User: What are the target and the starting design, and how do they fit together?

Expert: The target is a DUF6979 family protein from Edwardsiella, and the binder is a 76-residue helical minibinder. Since the structures are modeled, every effect on binding described here is a prediction, not a measurement.

User: These are the sequences.

Target: MGLYAKAALIAYDSLCSYSIEPLAAWQSAMEEVTENVSVQRKGCPRVTFLALVYGGYLKGIASHPYLWRVGVLHDRAIDGAKYLLENVECDAKKLGDYLGYNDKQGSYDILLMLMRSDILVYPSE

Starting binder: HLNLSKGETEFLTVTLADNYLHEMGDKASLDDDEIKSFIRKNTKEATAGLSEKDKEEFVESIFKLVKPELIDLLAQ

Co-folded model of the target and the binder:
């Protein structure tokens, strides 16, 4: 299990268990899995997780008014989530071919882990 | 002004900062006009119902949060 996939599960559990802001949940999870501050603050995995939370893509997490797409990292996270929800047998190679970029910072690991853990869902209306 | 919660404001701030650095790469700068232009581009849908004056007030308020975040990220 990759570092960012582990952090996503920890952050999700915190959101289910506590009244905590999503960024605080992510930051706390990253502090638990690594002592490297630069890794803790990497934007690609951070934005991926937050986009899923605020987009309503996490099971059992209260939906927020969906904030519109904000930049490439947000767009990729949401497009990846939608693709996985429609292609349940997707692996990392197929996800990368669809999204058209090389994931060097673990964003695919986050998406795939949440899907395989039955956490990833379409937002409620 | 849009009425964003604390969490929505934090989300927008870190997402804009992270995307700015990602998209600009080595060309990322702390130039106010470049940062504001990026914010306008990436909040166009959210501000579509606002007057031009209110759009610029929103961009200005978010800019005041995004620039310090960029400075922190570049100092690492």

Which residues meet?

Expert: Binder helix 1 supplies most of the interface. Its F11 rests against target L50, A51, Y54 and H74, D18 forms a salt bridge with target R46, and N19 hydrogen-bonds to the target backbone. Helix 2 reaches target W68, and helix 3 target R46. Each mutant is built from and compared with the parent, the best design so far.

User: What happens with E8->M, V14->W and N19->V in the binder?

Expert: E8 grazes target Y54, V14 leans on target R46, and N19 hydrogen-bonds to the backbone of target V70, V72 and L73. The mutant scores far below the parent, with no reliable pose. Valine's side chain cannot make those bonds, and tryptophan may be too bulky.

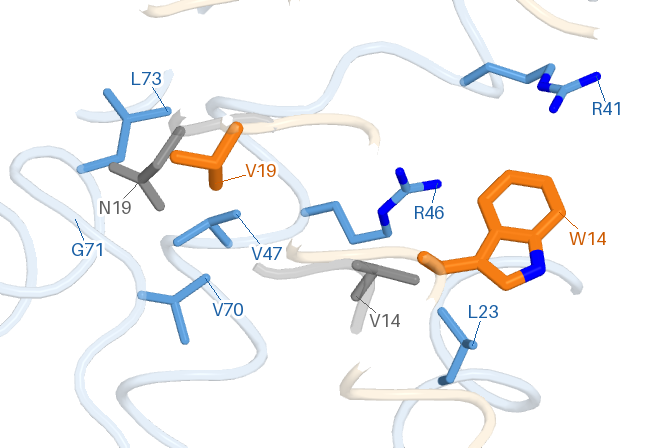
Binder N19->V and V14->W near target R46, V70 and L73, with old side chains gray, new ones orange and target residues blue. Here and below, any dashes link polar atoms that lie close in one sampled model; only those that persist from model to model count as bonds in the text.

User: And L12->F, N42->T and A46->I?

Expert: L12 touches target V70, N42 skims target R69 to G71, and A46 meets target W68. The set is computed to be unfavorable. F12 adds contact with target W68, but binder E23 loses its hydrogen bond to target V72, so the extra bulk may shift the helix.

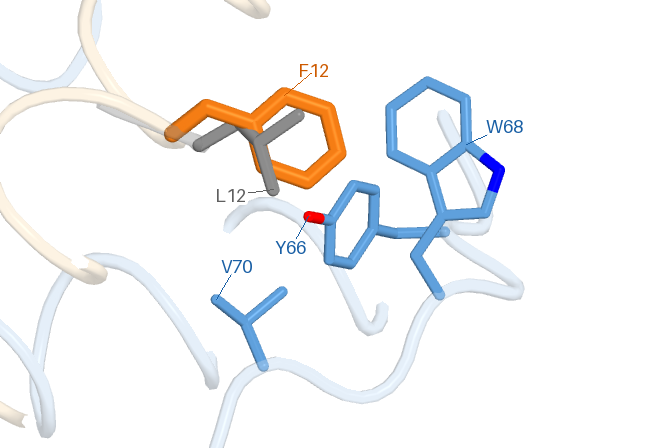
Binder L12->F beside target Y66, W68 and V70.

User: What about T15->A, N19->S and A46->V?

Expert: T15 sits against target V47 and V70, N19 bonds to the target backbone, and A46 touches target W68. This mutant scores above the parent and replaces it. S19 keeps a hydrogen bond to target L73, and V46 stays on W68. Binder F11 gains target V70, E45 bonds to target R69's backbone, and E69 pairs with target R41. Smaller side chains may let helix 1 settle closer.

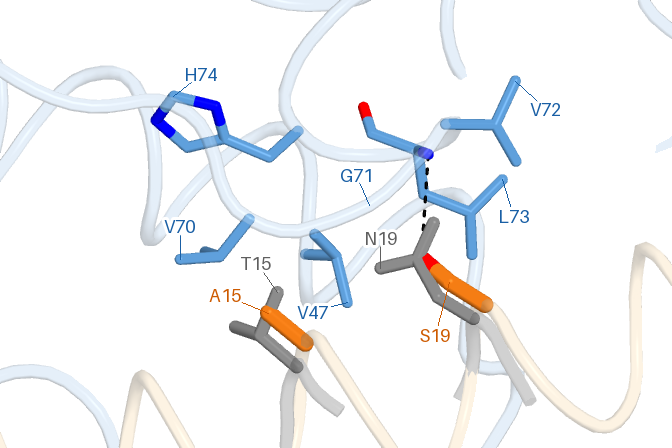
Binder N19->S and T15->A near target V47, V70 and L73.

User: How do L4->P, N42->A and E69->D fare?

Expert: L4 brushes target W68, N42 contacts target G71, and E69 pairs with target R41 and R46. Together they are computed to be strongly unfavorable, and the placement becomes uncertain. Proline may distort the binder's opening loop, or alanine may leave a gap.

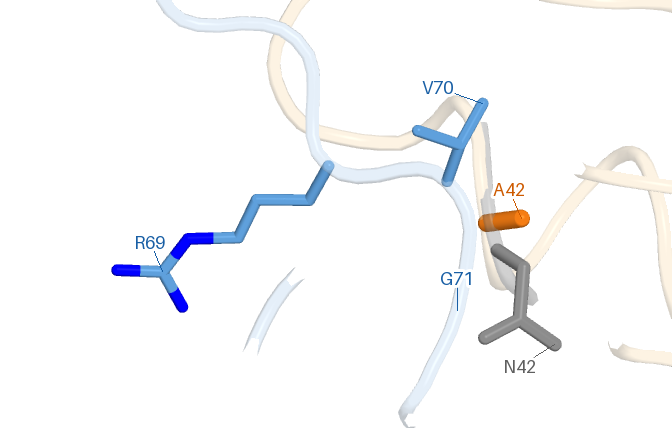
Binder N42->A beside target R69, V70 and G71.

User: Suppose we take E45->R, K53->A and S61->E?

Expert: Only E45 has steady contacts, with target W68 and the backbone of R69. The result scores below the parent. R45 loses both and sits near R69's like charge, though the other two mutations could matter as much.

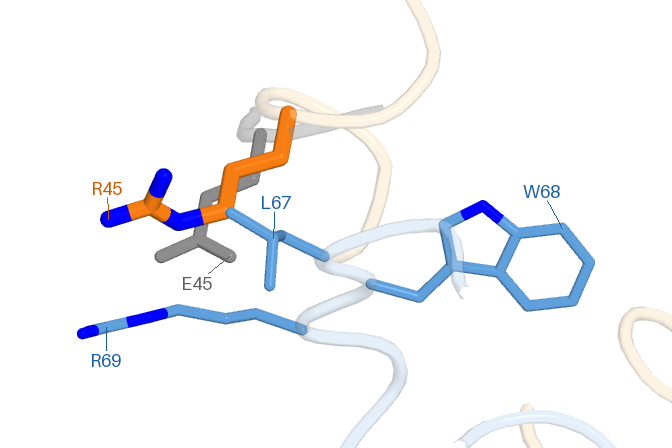
Binder E45->R near target L67, W68 and R69.

User: What do E8->Q, D18->E and E23->D do?

Expert: E8 lies on target Y54 and Y66, D18 pairs with target R46, and E23 touches target V72. The mutant scores far below the parent. E18 keeps the salt bridge, but Q8 trades target Y66 for H64, D23 hardly reaches V72, and binder E69 and D72 lose target R41. Side-chain length may matter even when charge is preserved.

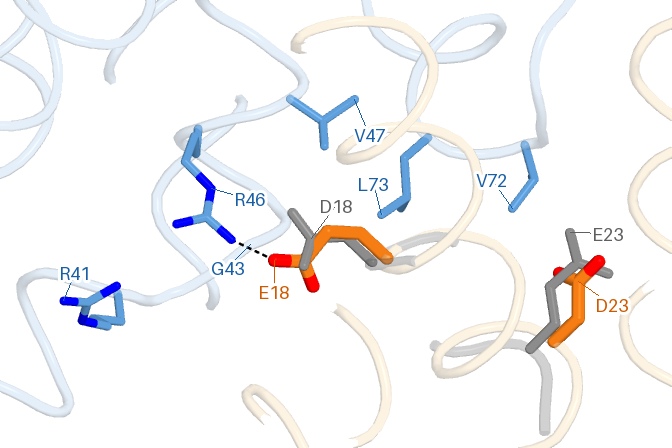
Binder D18->E and E23->D near target R46, V47 and V72.

User: And F11->L, L12->V and D18->F?

Expert: F11 covers the patch around target L50 and Y54, L12 meets target V70, and D18 pairs with target R46. This combination is computed to be very unfavorable, with no dependable docking. It shrinks the hydrophobic core of the interface and removes a charge pair, both plausible costs.

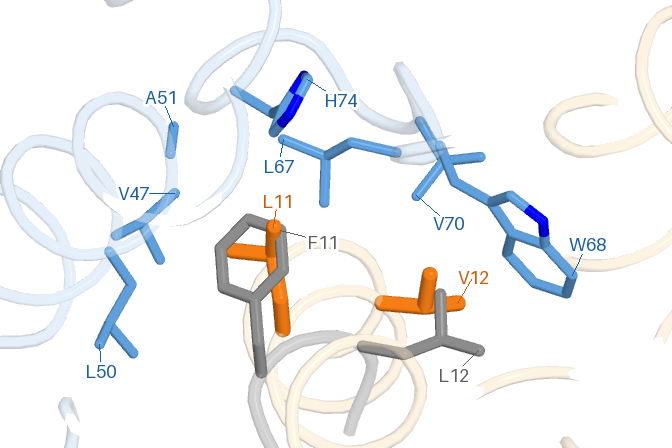
Binder F11->L and L12->V near target L50, V70 and H74.

User: What comes of L4->Y, E8->I and E45->Q?

Expert: L4 grazes target W68, E8 contacts target Y54 and Y66, and E45 engages target W68 and R69. The mutant lands far below the parent. Q45 keeps the old contacts, Y4 reaches W68, and I8 swaps Y66 for W68. These contacts do not explain so large a drop.

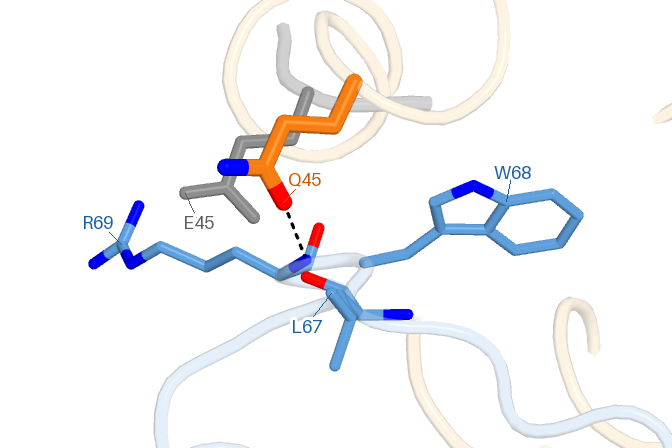
Binder E45->Q beside target L67, W68 and R69.

User: How about A15->V, E23->R and E45->H?

Expert: A15 lightly touches target V47 and V70, E23 rests on target V72, and E45 engages target W68 and R69. The effect is computed to be strongly unfavorable. V15 presses on both valines, R23 loses contact, and H45 keeps only packing against R69. Binder F11 loses target V70 and H74, suggesting that V15 props the helix away.

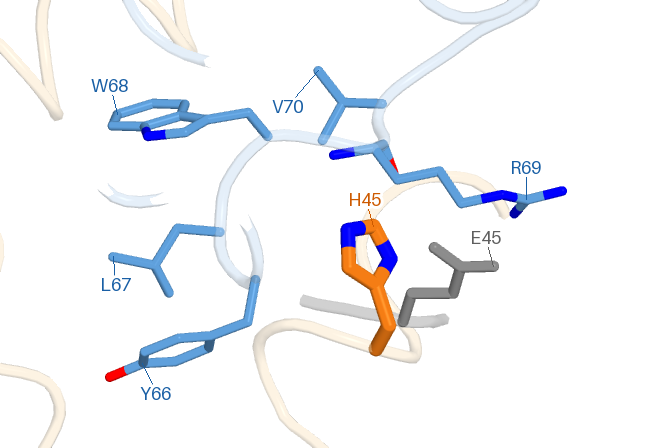
Binder E45->H near target L67, W68 and R69.

User: Consider L4->Y, L12->F and V14->P.

Expert: L4 skims target W68, L12 contacts target V70, and V14 contacts target R46. The mutant scores far below the parent and has no trustworthy pose. Proline lacks the backbone NH that a helix needs, so it probably disrupts helix 1.

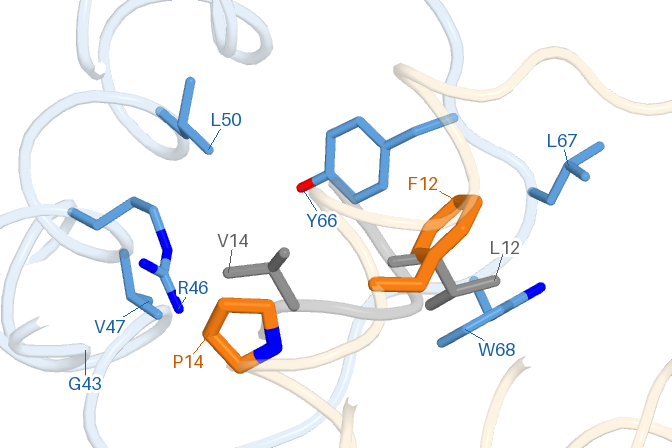
Binder V14->P and L12->F near target R46, L50 and W68.

User: What of E8->R, D18->P and D72->N?

Expert: E8 touches target Y54 and Y66, while D18 and D72 pair with target R46 and R41, respectively. The trio is computed to be highly unfavorable, leaving the binder's position unresolved. Losing these acids and putting proline in helix 1 could each contribute.

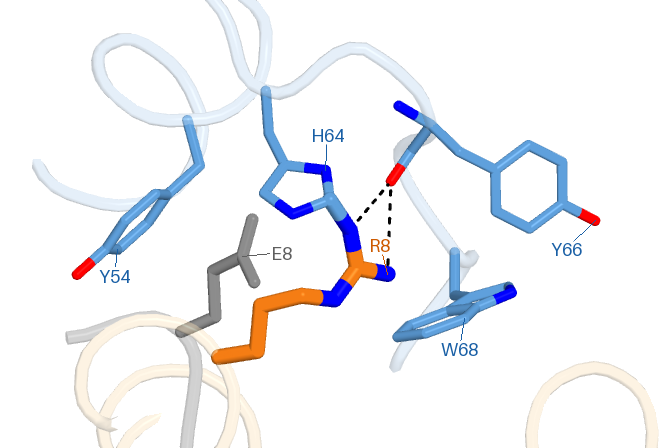
Binder E8->R beside target Y54, Y66 and W68.

User: And E34->V, E45->R and E69->F?

Expert: E34 has no lasting contact, E45 engages target W68 and R69, and E69 pairs with target R41 and R46. The mutant scores above the parent and is carried forward. R45 lies along target L67 and R69 despite the like charge, F69 just grazes R46, and binder S19 gains a hydrogen bond to target V72's backbone. E69's salt bridges thus appear dispensable. Since E45->R also occurs in a lower-scoring mutant, its value may depend on context.

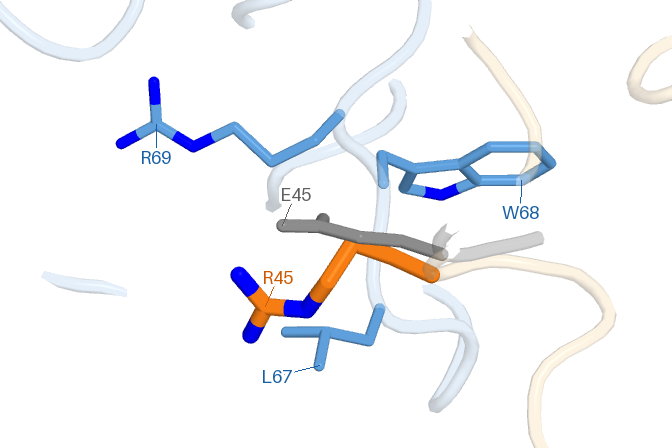
Binder E45->R with target L67, W68 and R69.

User: What follows from G7->V, E10->S and A15->T?

Expert: G7's backbone hydrogen-bonds to target Y54, E10 sits by target E21 and L23, and A15 brushes target V47 and V70. The mutant scores far below the parent, without a credible pose. Serine removes a possible repulsion from E21, but valine may not fit where glycine approaches Y54.

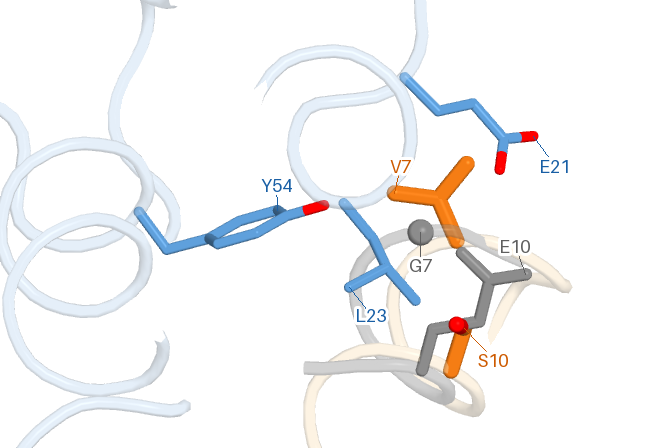
Binder G7->V and E10->S near target E21, L23 and Y54.

User: How do E10->R, D18->N and S19->D compare?

Expert: E10 neighbors target E21, D18 pairs with target R46, and S19 bonds to the backbone of target V72 and L73. They are computed to be very unfavorable, and no clear arrangement emerges. Asparagine cannot form the salt bridge, and aspartate may put a charge against backbone carbonyls.

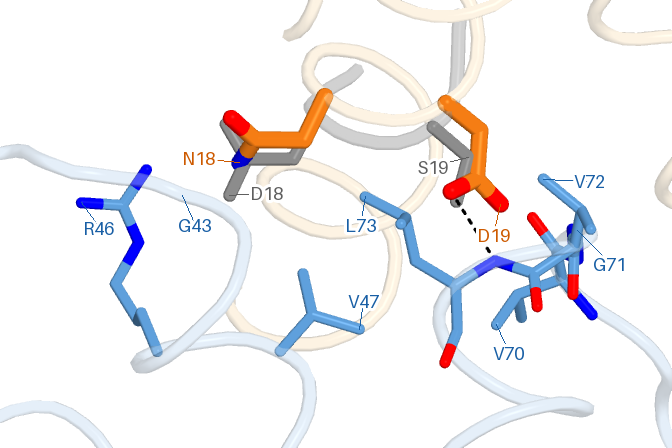
Binder S19->D and D18->N near target R46, V72 and L73.

User: What about L2->S, E8->R and L16->S?

Expert: L2 and L16 graze target Y66 and V70, respectively, and E8 contacts target Y54, Y66 and W68. This mutant scores far below the parent. S2 and R8 lose Y66, binder F11 loses V70, and S19 loses its hydrogen bonds. The lightly touching leucines may help seat the helix.

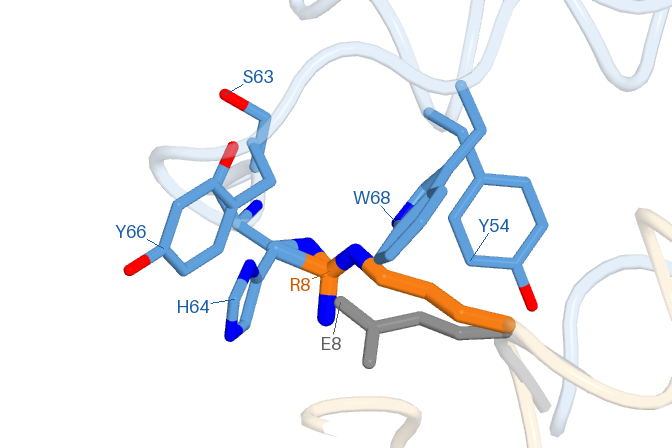
Binder E8->R near target Y54, H64, Y66 and W68.

User: And L2->K, D18->P and V46->T?

Expert: L2 skims target Y66, D18 pairs with target R46, and V46 rests on target W68. The prediction is strongly unfavorable, with no well-defined complex. Proline again removes the salt bridge and probably bends helix 1.

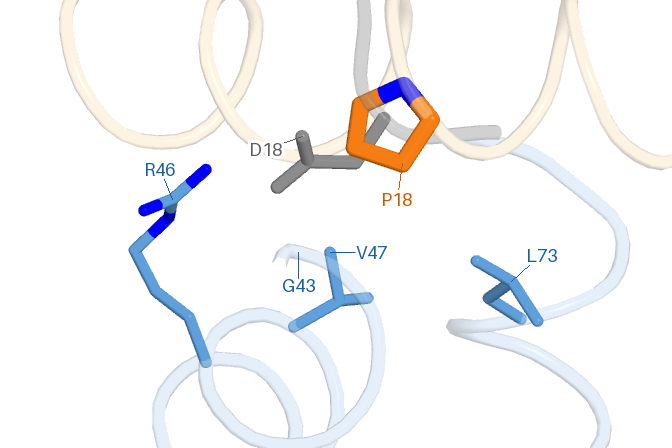
Binder D18->P beside target G43, R46 and V47.

User: What happens with K64->Q, L70->I and D72->E?

Expert: K64 and L70 have no steady target contact, and D72 brushes target R41. The set is computed to be favorable and becomes the parent. The new residues engage the target no more than the old, though binder A15 now sits against target V70. The contacts explain little, but helix 3 may support helix 1 differently.

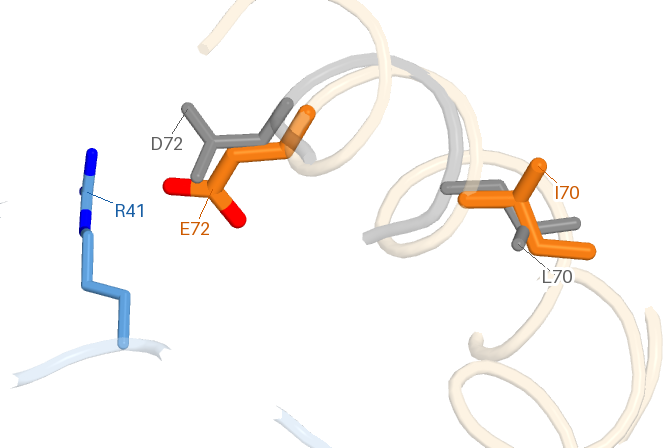
Binder D72->E and L70->I with target R41.

User: Take G7->P, E8->R and L12->F.

Expert: G7 bonds to target Y54, E8 contacts target Y54, H64, Y66 and W68, and L12 touches target V70. The mutant scores far below the parent and cannot be placed with confidence. All three are bulkier, which may crowd this aromatic surface.

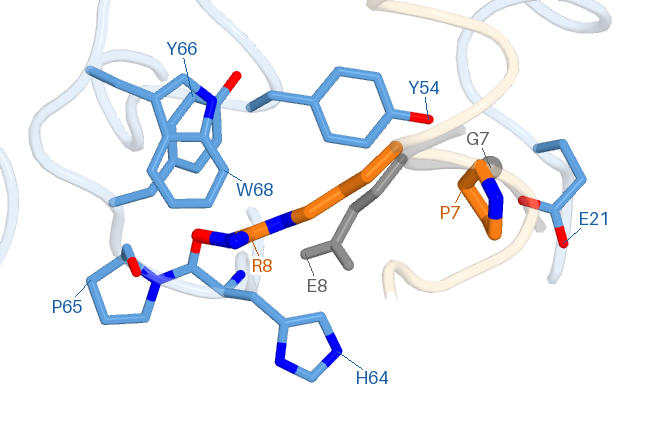
Binder E8->R and G7->P near target Y54, Y66 and W68.

User: How do T9->I, A15->T and E57->A fare?

Expert: Only A15 steadily touches the target, at V70. The mutant scores below the parent. T15 adds target V47, but binder N3 and E8 lose target Y66, and S19 loses its bond to target V72. As with valine, a branched side chain here may displace the helix.

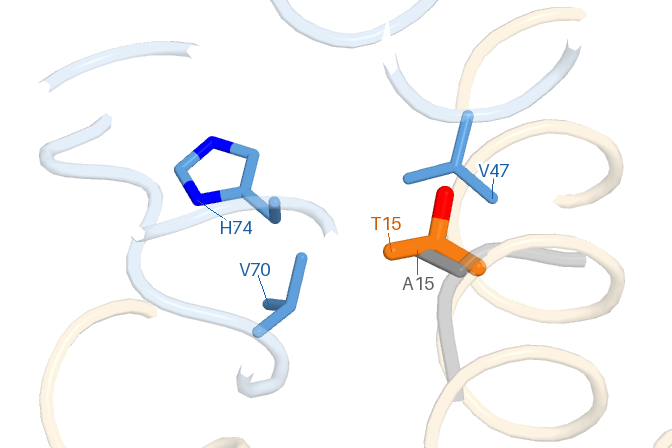
Binder A15->T beside target V47, V70 and H74.

User: Which design is best overall?

Expert: The K64->Q, L70->I, D72->E mutant, which inherits T15->A, N19->S, A46->V, E34->V, E45->R and E69->F. It scores far above the start, with a confidently predicted interface.

Final binder: HLNLSKGETEFLTVALADSYLHEMGDKASLDDDVIKSFIRKNTKRVTAGLSEKDKEEFVESIFQLVKPFIIELLAQ

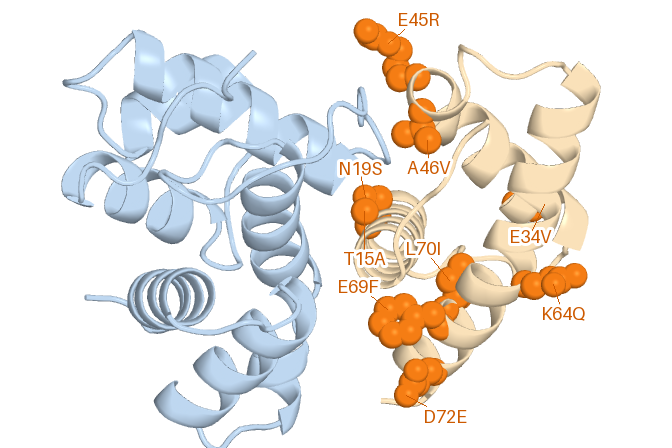
The whole final complex, with the target pale blue, the binder pale orange and side chains that differ from the start as orange spheres.

User: So what does this target want from a binder?

Expert: Mutations always come in groups, so single-position preferences are inferences. The predictions favor an unbroken helix 1 with aromatic F11 on target L50, A51, Y54, W68, V70 and H74, flanked by moderately sized hydrophobic L12, V14 and L16. They favor tiny side chains at binder positions 7 and 15, a small polar S19 bonding to the backbone of target V72 and L73, and acidic D18 opposite target R46. At the edges, binder E8 lies on target Y54 and Y66, H22 bonds to target R76, E23 touches target V72, and V46 covers target W68.

The predictions disfavor prolines in helix 1, bulkier residues at binder positions 7, 12, 14 and 15, and replacing E8 or D18. Added contacts are a poor guide when they come at the expense of the helix's existing fit.